Designing a helical minibinder against a RelE/ParE family toxin

How can a small helical protein hold on to a surface that is rich in positive charge and built largely from loops? The site considered here, on a type II toxin-antitoxin system RelE/ParE family toxin from Gemmataceae, mixes long, flexible basic side chains with aromatic rings and exposed backbone. Polar groups at such a site already have water as a partner, so a binder must offer something in exchange for displacing it.

The target sequence is MTHRFLPQARAEFDRAVDWYDAQQPPMGDDFINEVYATVQRMVGGPQAFPRANRPPAGREVCVAKVHRFEYLVYYEVTATELLILCVTHGKRGRHPWRQRLP

The starting design, a 93-residue minibinder, is MTLEEIEQSYFRTLMAEALSDADFELKEFKEEVKNKSKEAKKAYKEMKKRFDKTAKRFEKIKDTASGAELEKMFDEHSEYDKELDKAVDKYAQ

Predicted starting complex, target first:
Amino acid sequence: MTHRFLPQARAEFDRAVDWYDAQQPPMGDDFINEVYATVQRMVGGPQAFPRANRPPAGREVCVAKVHRFEYLVYYEVTATELLILCVTHGKRGRHPWRQRLP
Amino acid sequence: MTLEEIEQSYFRTLMAEALSDADFELKEFKEEVKNKSKEAKKAYKEMKKRFDKTAKRFEKIKDTASGAELEKMFDEHSEYDKELDKAVDKYAQ
Repeated sequence: MTHRFLPQARAEFDRAVDWYDAQQPPMGDDFINEVYATVQRMVGGPQAFPRANRPPAGREVCVAKVHRFEYLVYYEVTATELLILCVTHGKRGRHPWRQRLP
Repeated sequence: MTLEEIEQSYFRTLMAEALSDADFELKEFKEEVKNKSKEAKKAYKEMKKRFDKTAKRFEKIKDTASGAELEKMFDEHSEYDKELDKAVDKYAQ
């Protein structure tokens, strides 16, 4: 099963990488590695992570915490791919996955 | 780019995105309480008033505030977001 970042999620991911690298290199690389490790757990076992609250009818979205970092990855498993909806800071009280669903 | 400039840019973007997300939720909340109790409509109006105050302050300072001030604003707004979520859960379906 392949994975794909929405453009907005990719931008969020790239910005976080730059932020961590600016704090203390090579933390940007460490963040990249932890996000991809998290994605591998998603594809290896799609029930590995809790479901997001209040999904639209017929949709199933899950949320994974990136190990070591204060970031969350929201994703949807479709028949053909794992779609990464947002890569958002864990301190946010709301995360923008609902408005990003097709 | 200096470390301070990176911090300013990062938290400015995080704060702008958080406000955009809250604005989206408030528009949905408004529609959900439209035909509900006076109490539900009052909850919406209070959350909207607080949002507008924060959005106005952000627009005033976003280009001149320190990274630390923007981080503090972002942290404070995350508490607002949690309160908005609770209000939506209580008064909307």

All structures and outcomes here are computed rather than measured, so read every effect on binding as a prediction.

At the start, the binder's helix 1 runs from the target's helical residues R15, W19 and A22 to the loop containing R92 to Q99, while its helix 3 meets the target from H89 to G93. Each trial makes one replacement in the binder and compares it with the current lead, the best design so far.

Quick sanity check on I6A, near the start of helix 1: is the prediction a gain, a loss or a wash? A wash. The binder's I6 rests against the target's A22, whereas the smaller alanine only grazes W19 and A22. Trimming this side chain costs little, which suggests that it lies at the margin of the interface. The starting design remains the current lead.

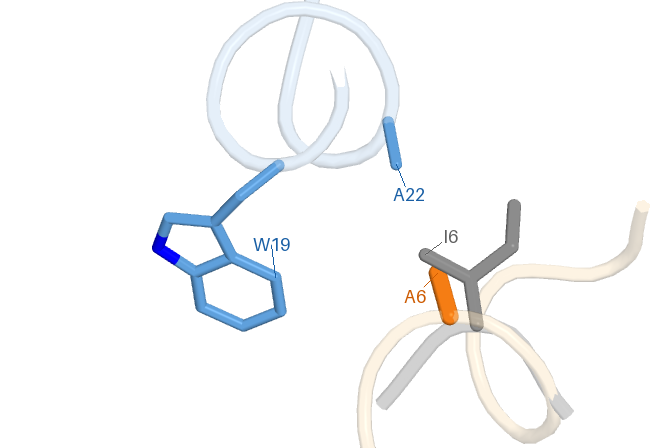
I6A beside the target's W19 and A22, with the old side chain in gray, the new one in orange and target residues in blue. Throughout, dashed lines are the polar contacts of just the one model drawn; the text follows the consensus of the predictions, so the two can differ.

Is F11L, also in helix 1, expected to enhance or reduce affinity? It is expected to reduce it. The binder's F11 lies against the target's W19, and with leucine there, no reliable bound arrangement emerges. Leucine is still hydrophobic, so the likely shortfall is the broad, flat ring that phenylalanine presents to tryptophan. F11 stays.

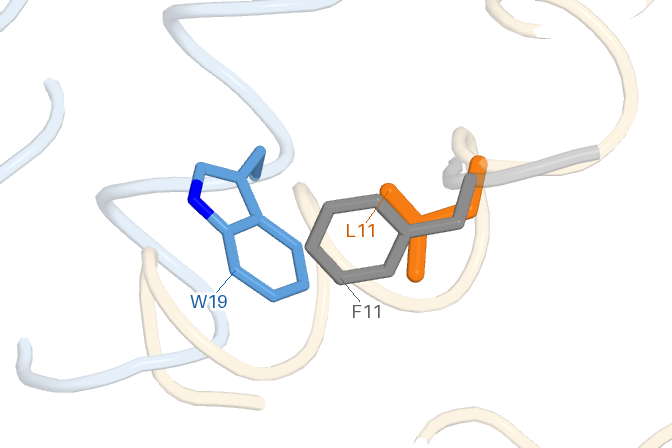
F11L near the target's W19, with the variant laid onto the earlier design's pose.

True or false: compared with the current lead, H77N in helix 3 changes predicted binding very little. False; it improves. Neither histidine nor asparagine makes a consistent contact with the target at this stage, and elsewhere the binder's E25 loses its salt bridge to the target's R94. These contacts do not explain the gain. H77N is carried forward into the current lead.

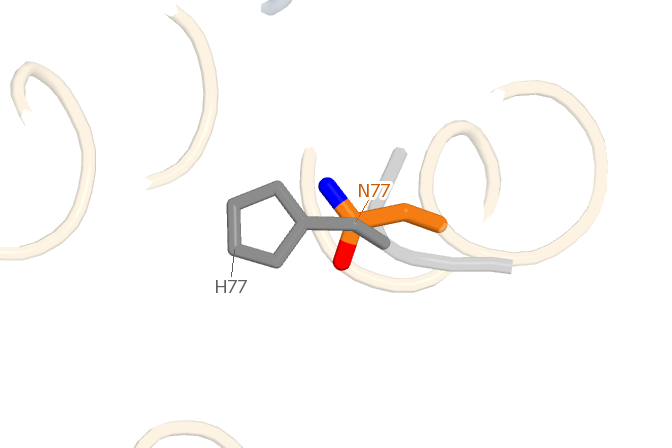
H77N, with no target residue close enough to be drawn.

Should L14Q, in helix 1, be considered a gain-of-binding variant? No, it is predicted to lose binding. The binder's L14 sits against the target's H89, while glutamine merely brushes Y71, H89 and R92. The binder's S78 also loses its packing with the target's K91, although the E25 salt bridge to R94 returns. A polar amide is probably a poor substitute for a nonpolar side chain that covers the histidine ring. L14 is retained.

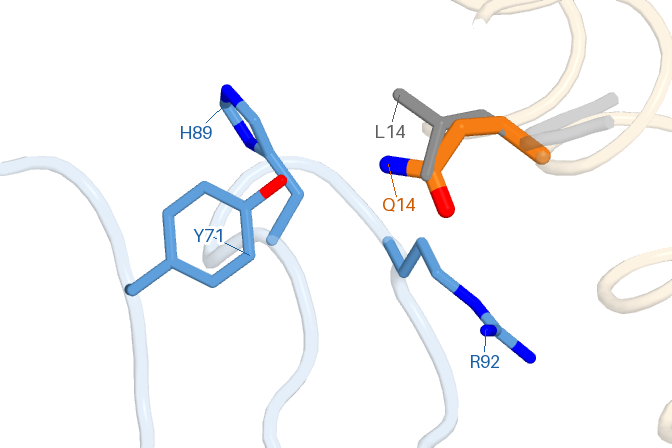
L14Q with the target's Y71, H89 and R92.

True or false: F74L, in helix 3, strengthens predicted binding. True, and by a large margin. The binder's F74 touches the target's H89, K91 and R92, whereas leucine keeps only K91. However, new contacts appear elsewhere: the binder's A18 meets R92, F24 meets R98, and D81 forms a hydrogen bond to the backbone of R94. The smaller side chain may let the target's loop settle more closely against both helices. F74L joins H77N in the current lead.

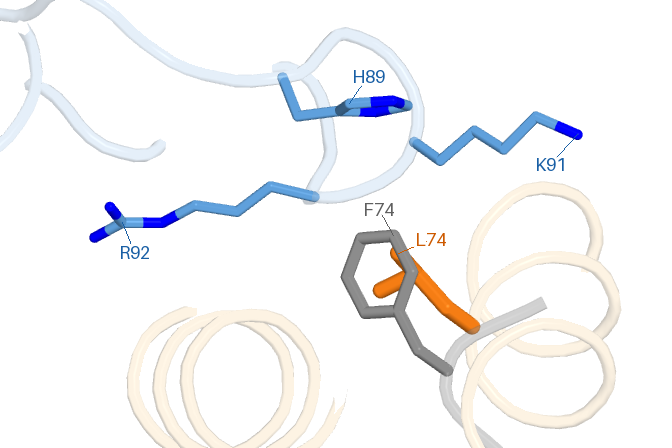
F74L with the target's H89, K91 and R92.

Quick sanity check on F24V, farther along helix 1: gain, loss or wash? A large predicted loss. The binder's F24 lies against the target's R98 and Q99, and the valine variant has no dependable placement on the target. An aromatic ring offers a wide surface to these long polar side chains. Valine probably cannot reach them, and its branching close to the backbone is also less favorable in a helix. F24 stays.

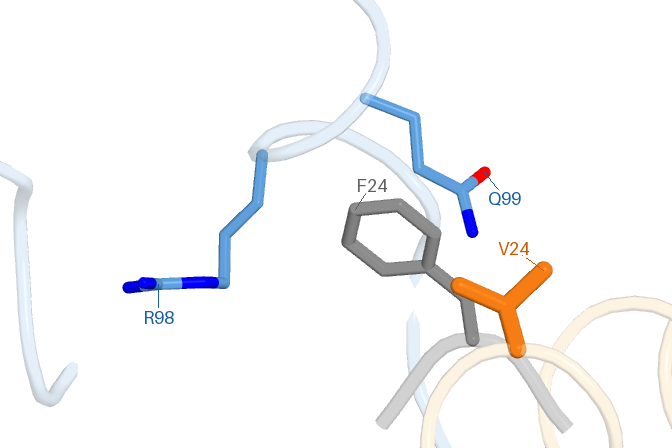
F24V with the target's R98 and Q99.

Is D81N, in helix 3, expected to be affinity-enhancing or affinity-reducing? It is expected to be strongly reducing. The binder's D81 touches the target's G93 and hydrogen-bonds to the backbone of R94. Asparagine bonds to the backbone of R92 instead and rests against R94. The binder's E25 also loses a salt bridge to R54, and its D85 loses hydrogen bonds to N53 and H95. Because the two side chains are nearly the same size, the loss points to the carboxylate, whose charged oxygens both accept hydrogen bonds. D81 is kept.

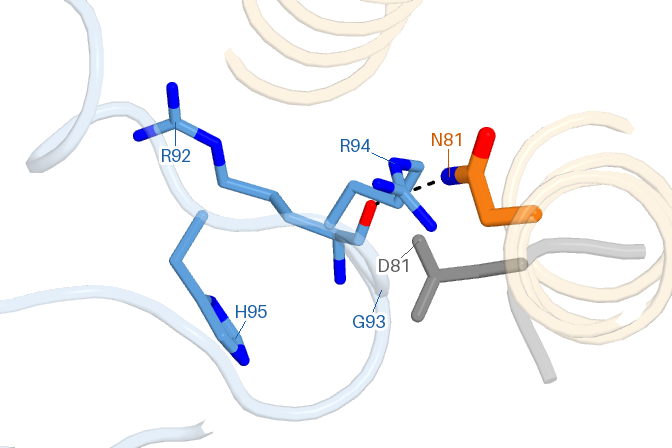
D81N beside the target's R92, G93, R94 and H95.

True or false: D89E, near the end of helix 3, makes very little difference to modelled binding. False; it deteriorates sharply. The binder's D89 makes a hydrogen bond to the target's N53 and a salt bridge to R54. Glutamate preserves the first but loses the second. The charge is unchanged, so the extra methylene group probably puts the carboxylate where it cannot serve both partners. The current lead keeps D89.

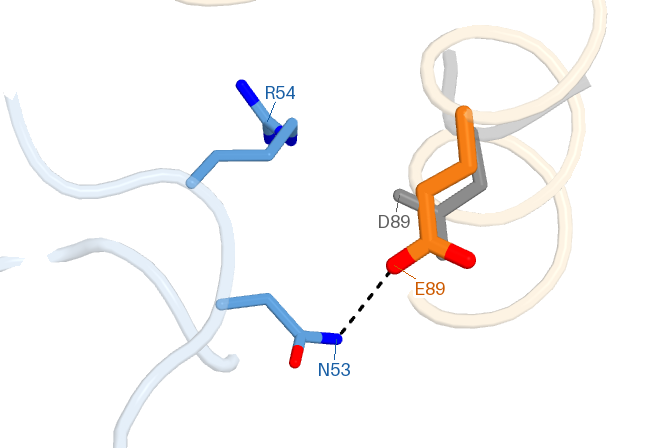
D89E with the target's N53 and R54.

Should L74Y, in helix 3, count as a gain-of-binding variant? No, it is predicted to lose a great deal of binding. The binder's L74 packs against the target's K91, but tyrosine leaves the complex without a trustworthy pose. Both aromatic residues tried here fare much worse than leucine, suggesting that the space suits a compact aliphatic group. Tyrosine also brings a hydroxyl that would need a partner if buried. L74 stays.

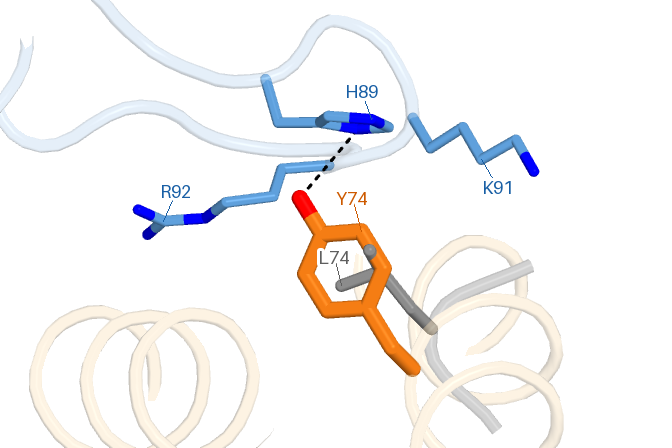
L74Y with the target's H89, K91 and R92.

True or false: D81W, in helix 3, strengthens binding in the model. False; it becomes much weaker. Tryptophan spreads over the target's G93, R94 and H95 and bonds to the backbone of R92, giving up aspartate's bond to the backbone of R94. The binder's D85 and D89 both lose their hydrogen bonds to the target's N53. As with asparagine, removing the carboxylate seems to unsettle the surrounding polar network, and broader contact does not compensate. The replacement is dropped.

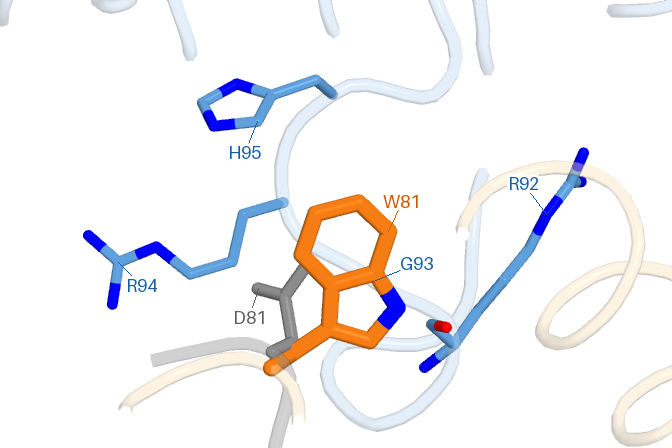
D81W beside the target's R92, G93, R94 and H95.

Quick sanity check on E25H, in helix 1: gain, loss or wash? A predicted loss. In the current lead, the binder's E25 forms salt bridges with the target's R54 and R98 and touches H95. Histidine keeps the H95 contact and hydrogen-bonds to R54, but makes neither salt bridge. The binder's E28 gains contact with R98, while D85 and D89 lose their bonds to N53. A mostly neutral ring appears to be only a partial substitute for a negative charge between two arginines. E25 remains.

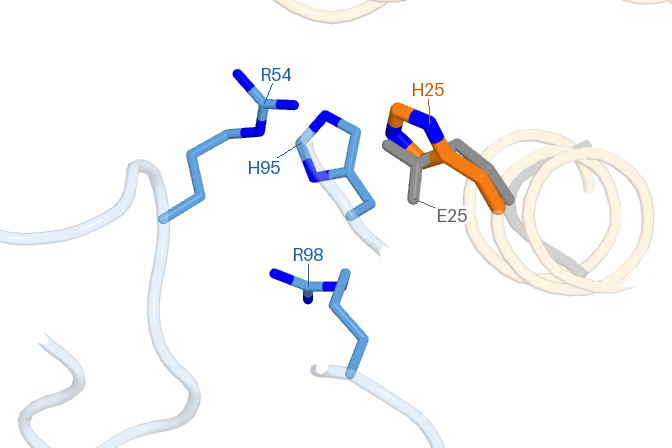
E25H with the target's R54, H95 and R98.

Is E7K, near the start of helix 1, expected to raise or lower affinity? It is expected to raise it. Both glutamate and lysine pack against the target's W19. Lysine's hydrocarbon stretch and positive tip can suit an aromatic ring, which may help here. The new contacts are distant, however: the binder's N77 now hydrogen-bonds to the backbone of the target's K91 and R92, and D81 bonds to H95. How the replacement brings these about is unclear. The current lead now carries E7K, F74L and H77N.

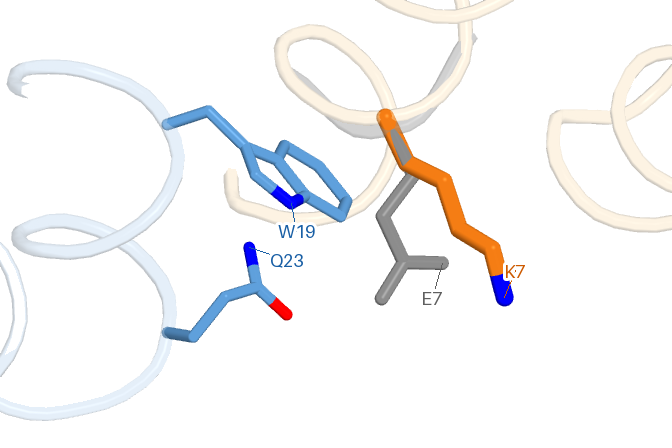
E7K with the target's W19 and Q23.

True or false: D81F, in helix 3, leaves predicted binding almost unchanged. False; it falls steeply. The binder's D81 touches the target's G93 and bonds to H95 and the backbone of R94, whereas phenylalanine only leans on R92. The binder's D85 picks up contact with R94, but N77 loses both backbone bonds and E25 loses its packing with R98. An amide and two different rings have all done badly here, supporting a need for a small, charged hydrogen-bond acceptor. D81 stays.

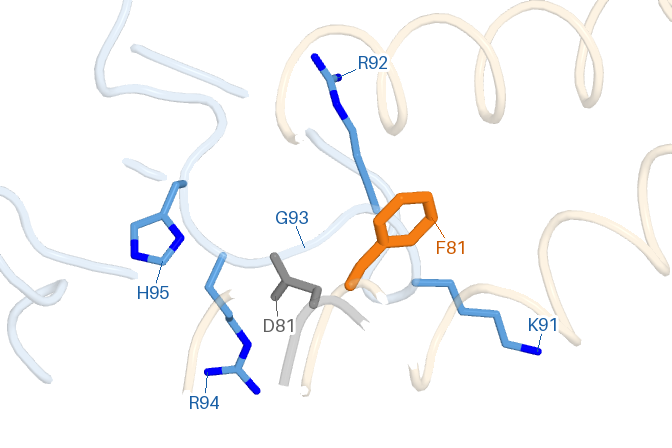
D81F beside the target's loop from K91 to H95.

Should D21E, in helix 1, be considered a gain-of-binding variant? No, a large loss is predicted. Like aspartate, glutamate forms a salt bridge with the target's R92 and touches P96, so its own contacts do not explain the result. Elsewhere, the binder's N77 loses both backbone bonds and E25 loses its packing with R98, although E25 gains a bond to H95 and D85 touches R94. The longer side chain may preserve its salt bridge at the cost of shifting the loop. D21 is retained.

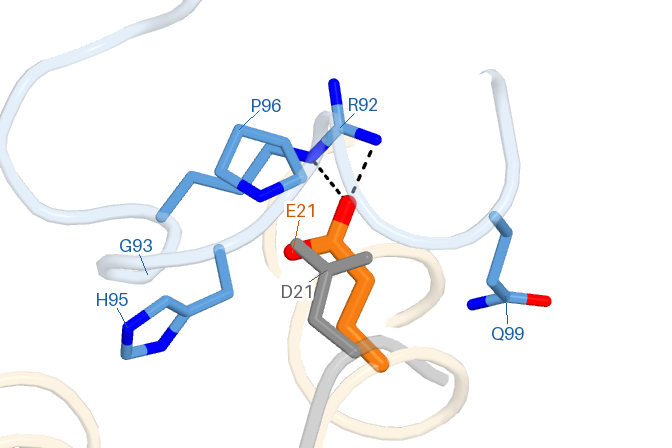
D21E with the target's R92, G93, H95, P96 and Q99.

True or false: D21T, at the same position, strengthens computed binding. False; it gets weaker, though less severely than with glutamate. Threonine touches the target's R94 and P96 but gives up the R92 salt bridge. The binder's D81 and D85 gain interactions with R94, while E25 loses packing with H95 and R98, and N77 loses its bond to the backbone of K91. Together, the two trials suggest that short length and negative charge both matter, and aspartate supplies both. The current lead is unchanged.

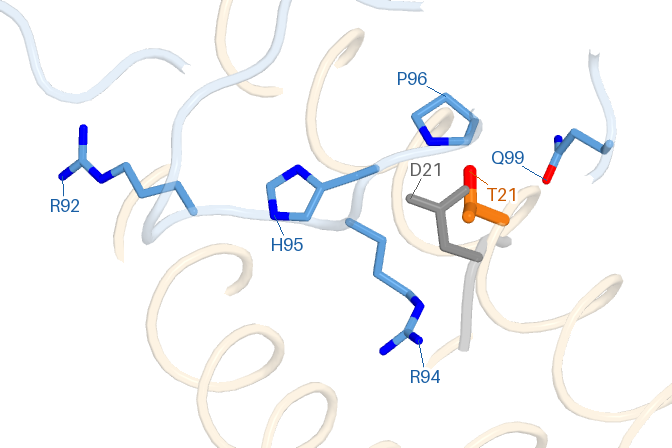
D21T with the target's R92, R94, H95, P96 and Q99.

Quick sanity check on Y10I, in helix 1: gain, loss or wash? A heavy predicted loss. The binder's Y10 rests against the target's W19 and hydrogen-bonds to Y71, while the isoleucine variant finds no convincing bound position. Isoleucine lacks both the ring and the hydroxyl, so either or both could account for the loss. Y10 stays.

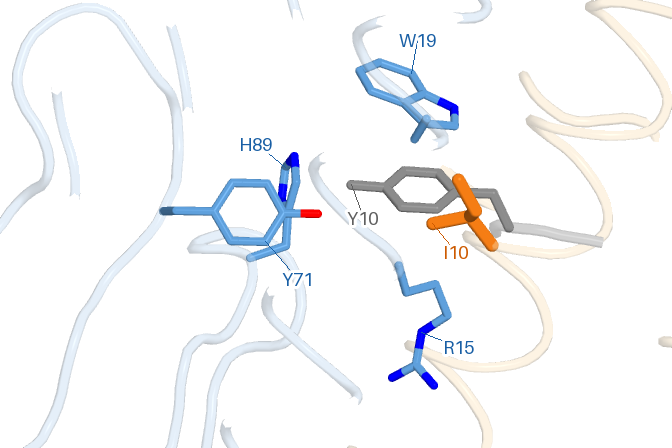
Y10I with the target's R15, W19, Y71 and H89.

Is N77S, in helix 3, expected to enhance or reduce affinity? It is expected to reduce it greatly. The binder's N77 bonds to the backbone of the target's K91 and R92, whereas serine holds no lasting contact. Packing is also lost between the binder's I6, L14 and E17 and the target's W19, H89 and R92, respectively. New interactions of the binder's D21 with Q99 and E25 with R94 do not make up for this. Serine is probably too short to stand in for the amide, and N77 is kept.

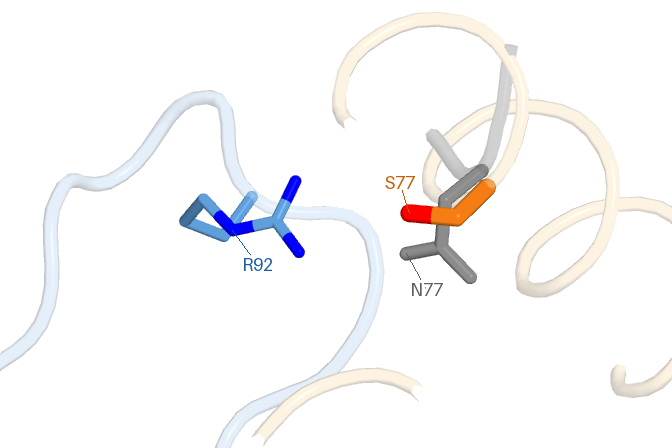
N77S near the target's R92, with the old binder laid onto the new pose.

True or false: E25A, in helix 1, changes predicted binding very little. False; it worsens greatly. The binder's E25 pairs with the target's R54 and R98 and packs against H95 and R98, but alanine has no persistent partner. The binder's N77 also loses both backbone bonds, and D81 loses its bond to H95. Histidine retained some contacts and suffered less in its trial, which is consistent with both reach and charge mattering here. E25 stays.

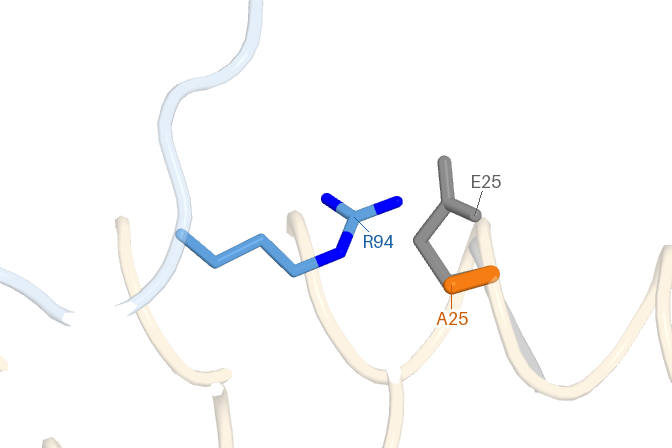
E25A near the target's R94, with the old binder laid onto the new pose.

The best design overall carries E7K, F74L and H77N. It is predicted to bind far better than the starting design, and its interface is modelled with confidence.

Its sequence is MTLEEIKQSYFRTLMAEALSDADFELKEFKEEVKNKSKEAKKAYKEMKKRFDKTAKRFEKIKDTASGAELEKMLDENSEYDKELDKAVDKYAQ

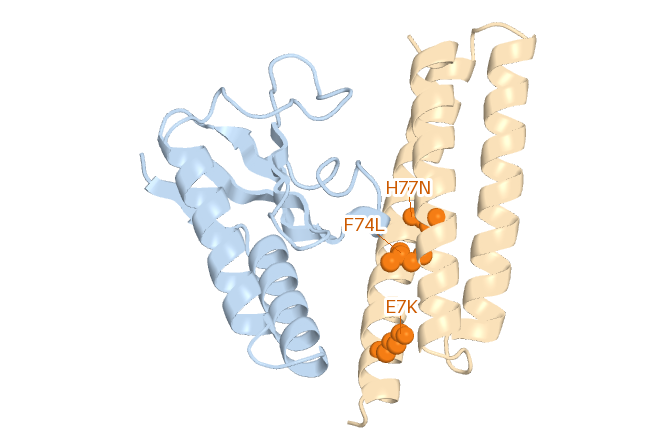
The final complex, with the target in pale blue, the binder in pale orange and the side chains that differ from the start as orange spheres.

What does this target want from a binder? Around the target's W19, Y71 and H89, the predictions favor aromatic rings at binder positions 10 and 11, with tyrosine at 10 also supplying a hydrogen bond, and nonpolar leucine at 14. Lysine is preferred to glutamate at 7, while position 6 tolerates alanine. Along the target's basic loop, they favor compact leucine at binder position 74 against K91, asparagine at 77 for the backbone of K91 and R92, and phenylalanine at 24 against R98 and Q99.

The predictions also favor acids of particular lengths: the binder's D21 for the target's R92, E25 between R54 and R98, D81 for H95 and the backbone of R94, and D89 for N53 and R54. The binder's E17, E28 and D85 add salt bridges in the final model, though none is tested by replacement. The changes to avoid are putting rings at 74 or 81, removing them from 10, 11 or 24, making 14 polar, shortening 77, neutralizing 21, 25 or 81, and lengthening the aspartates at 21 or 89. On this positively charged site, predicted binding appears to depend on where each negative charge sits as well as on its presence.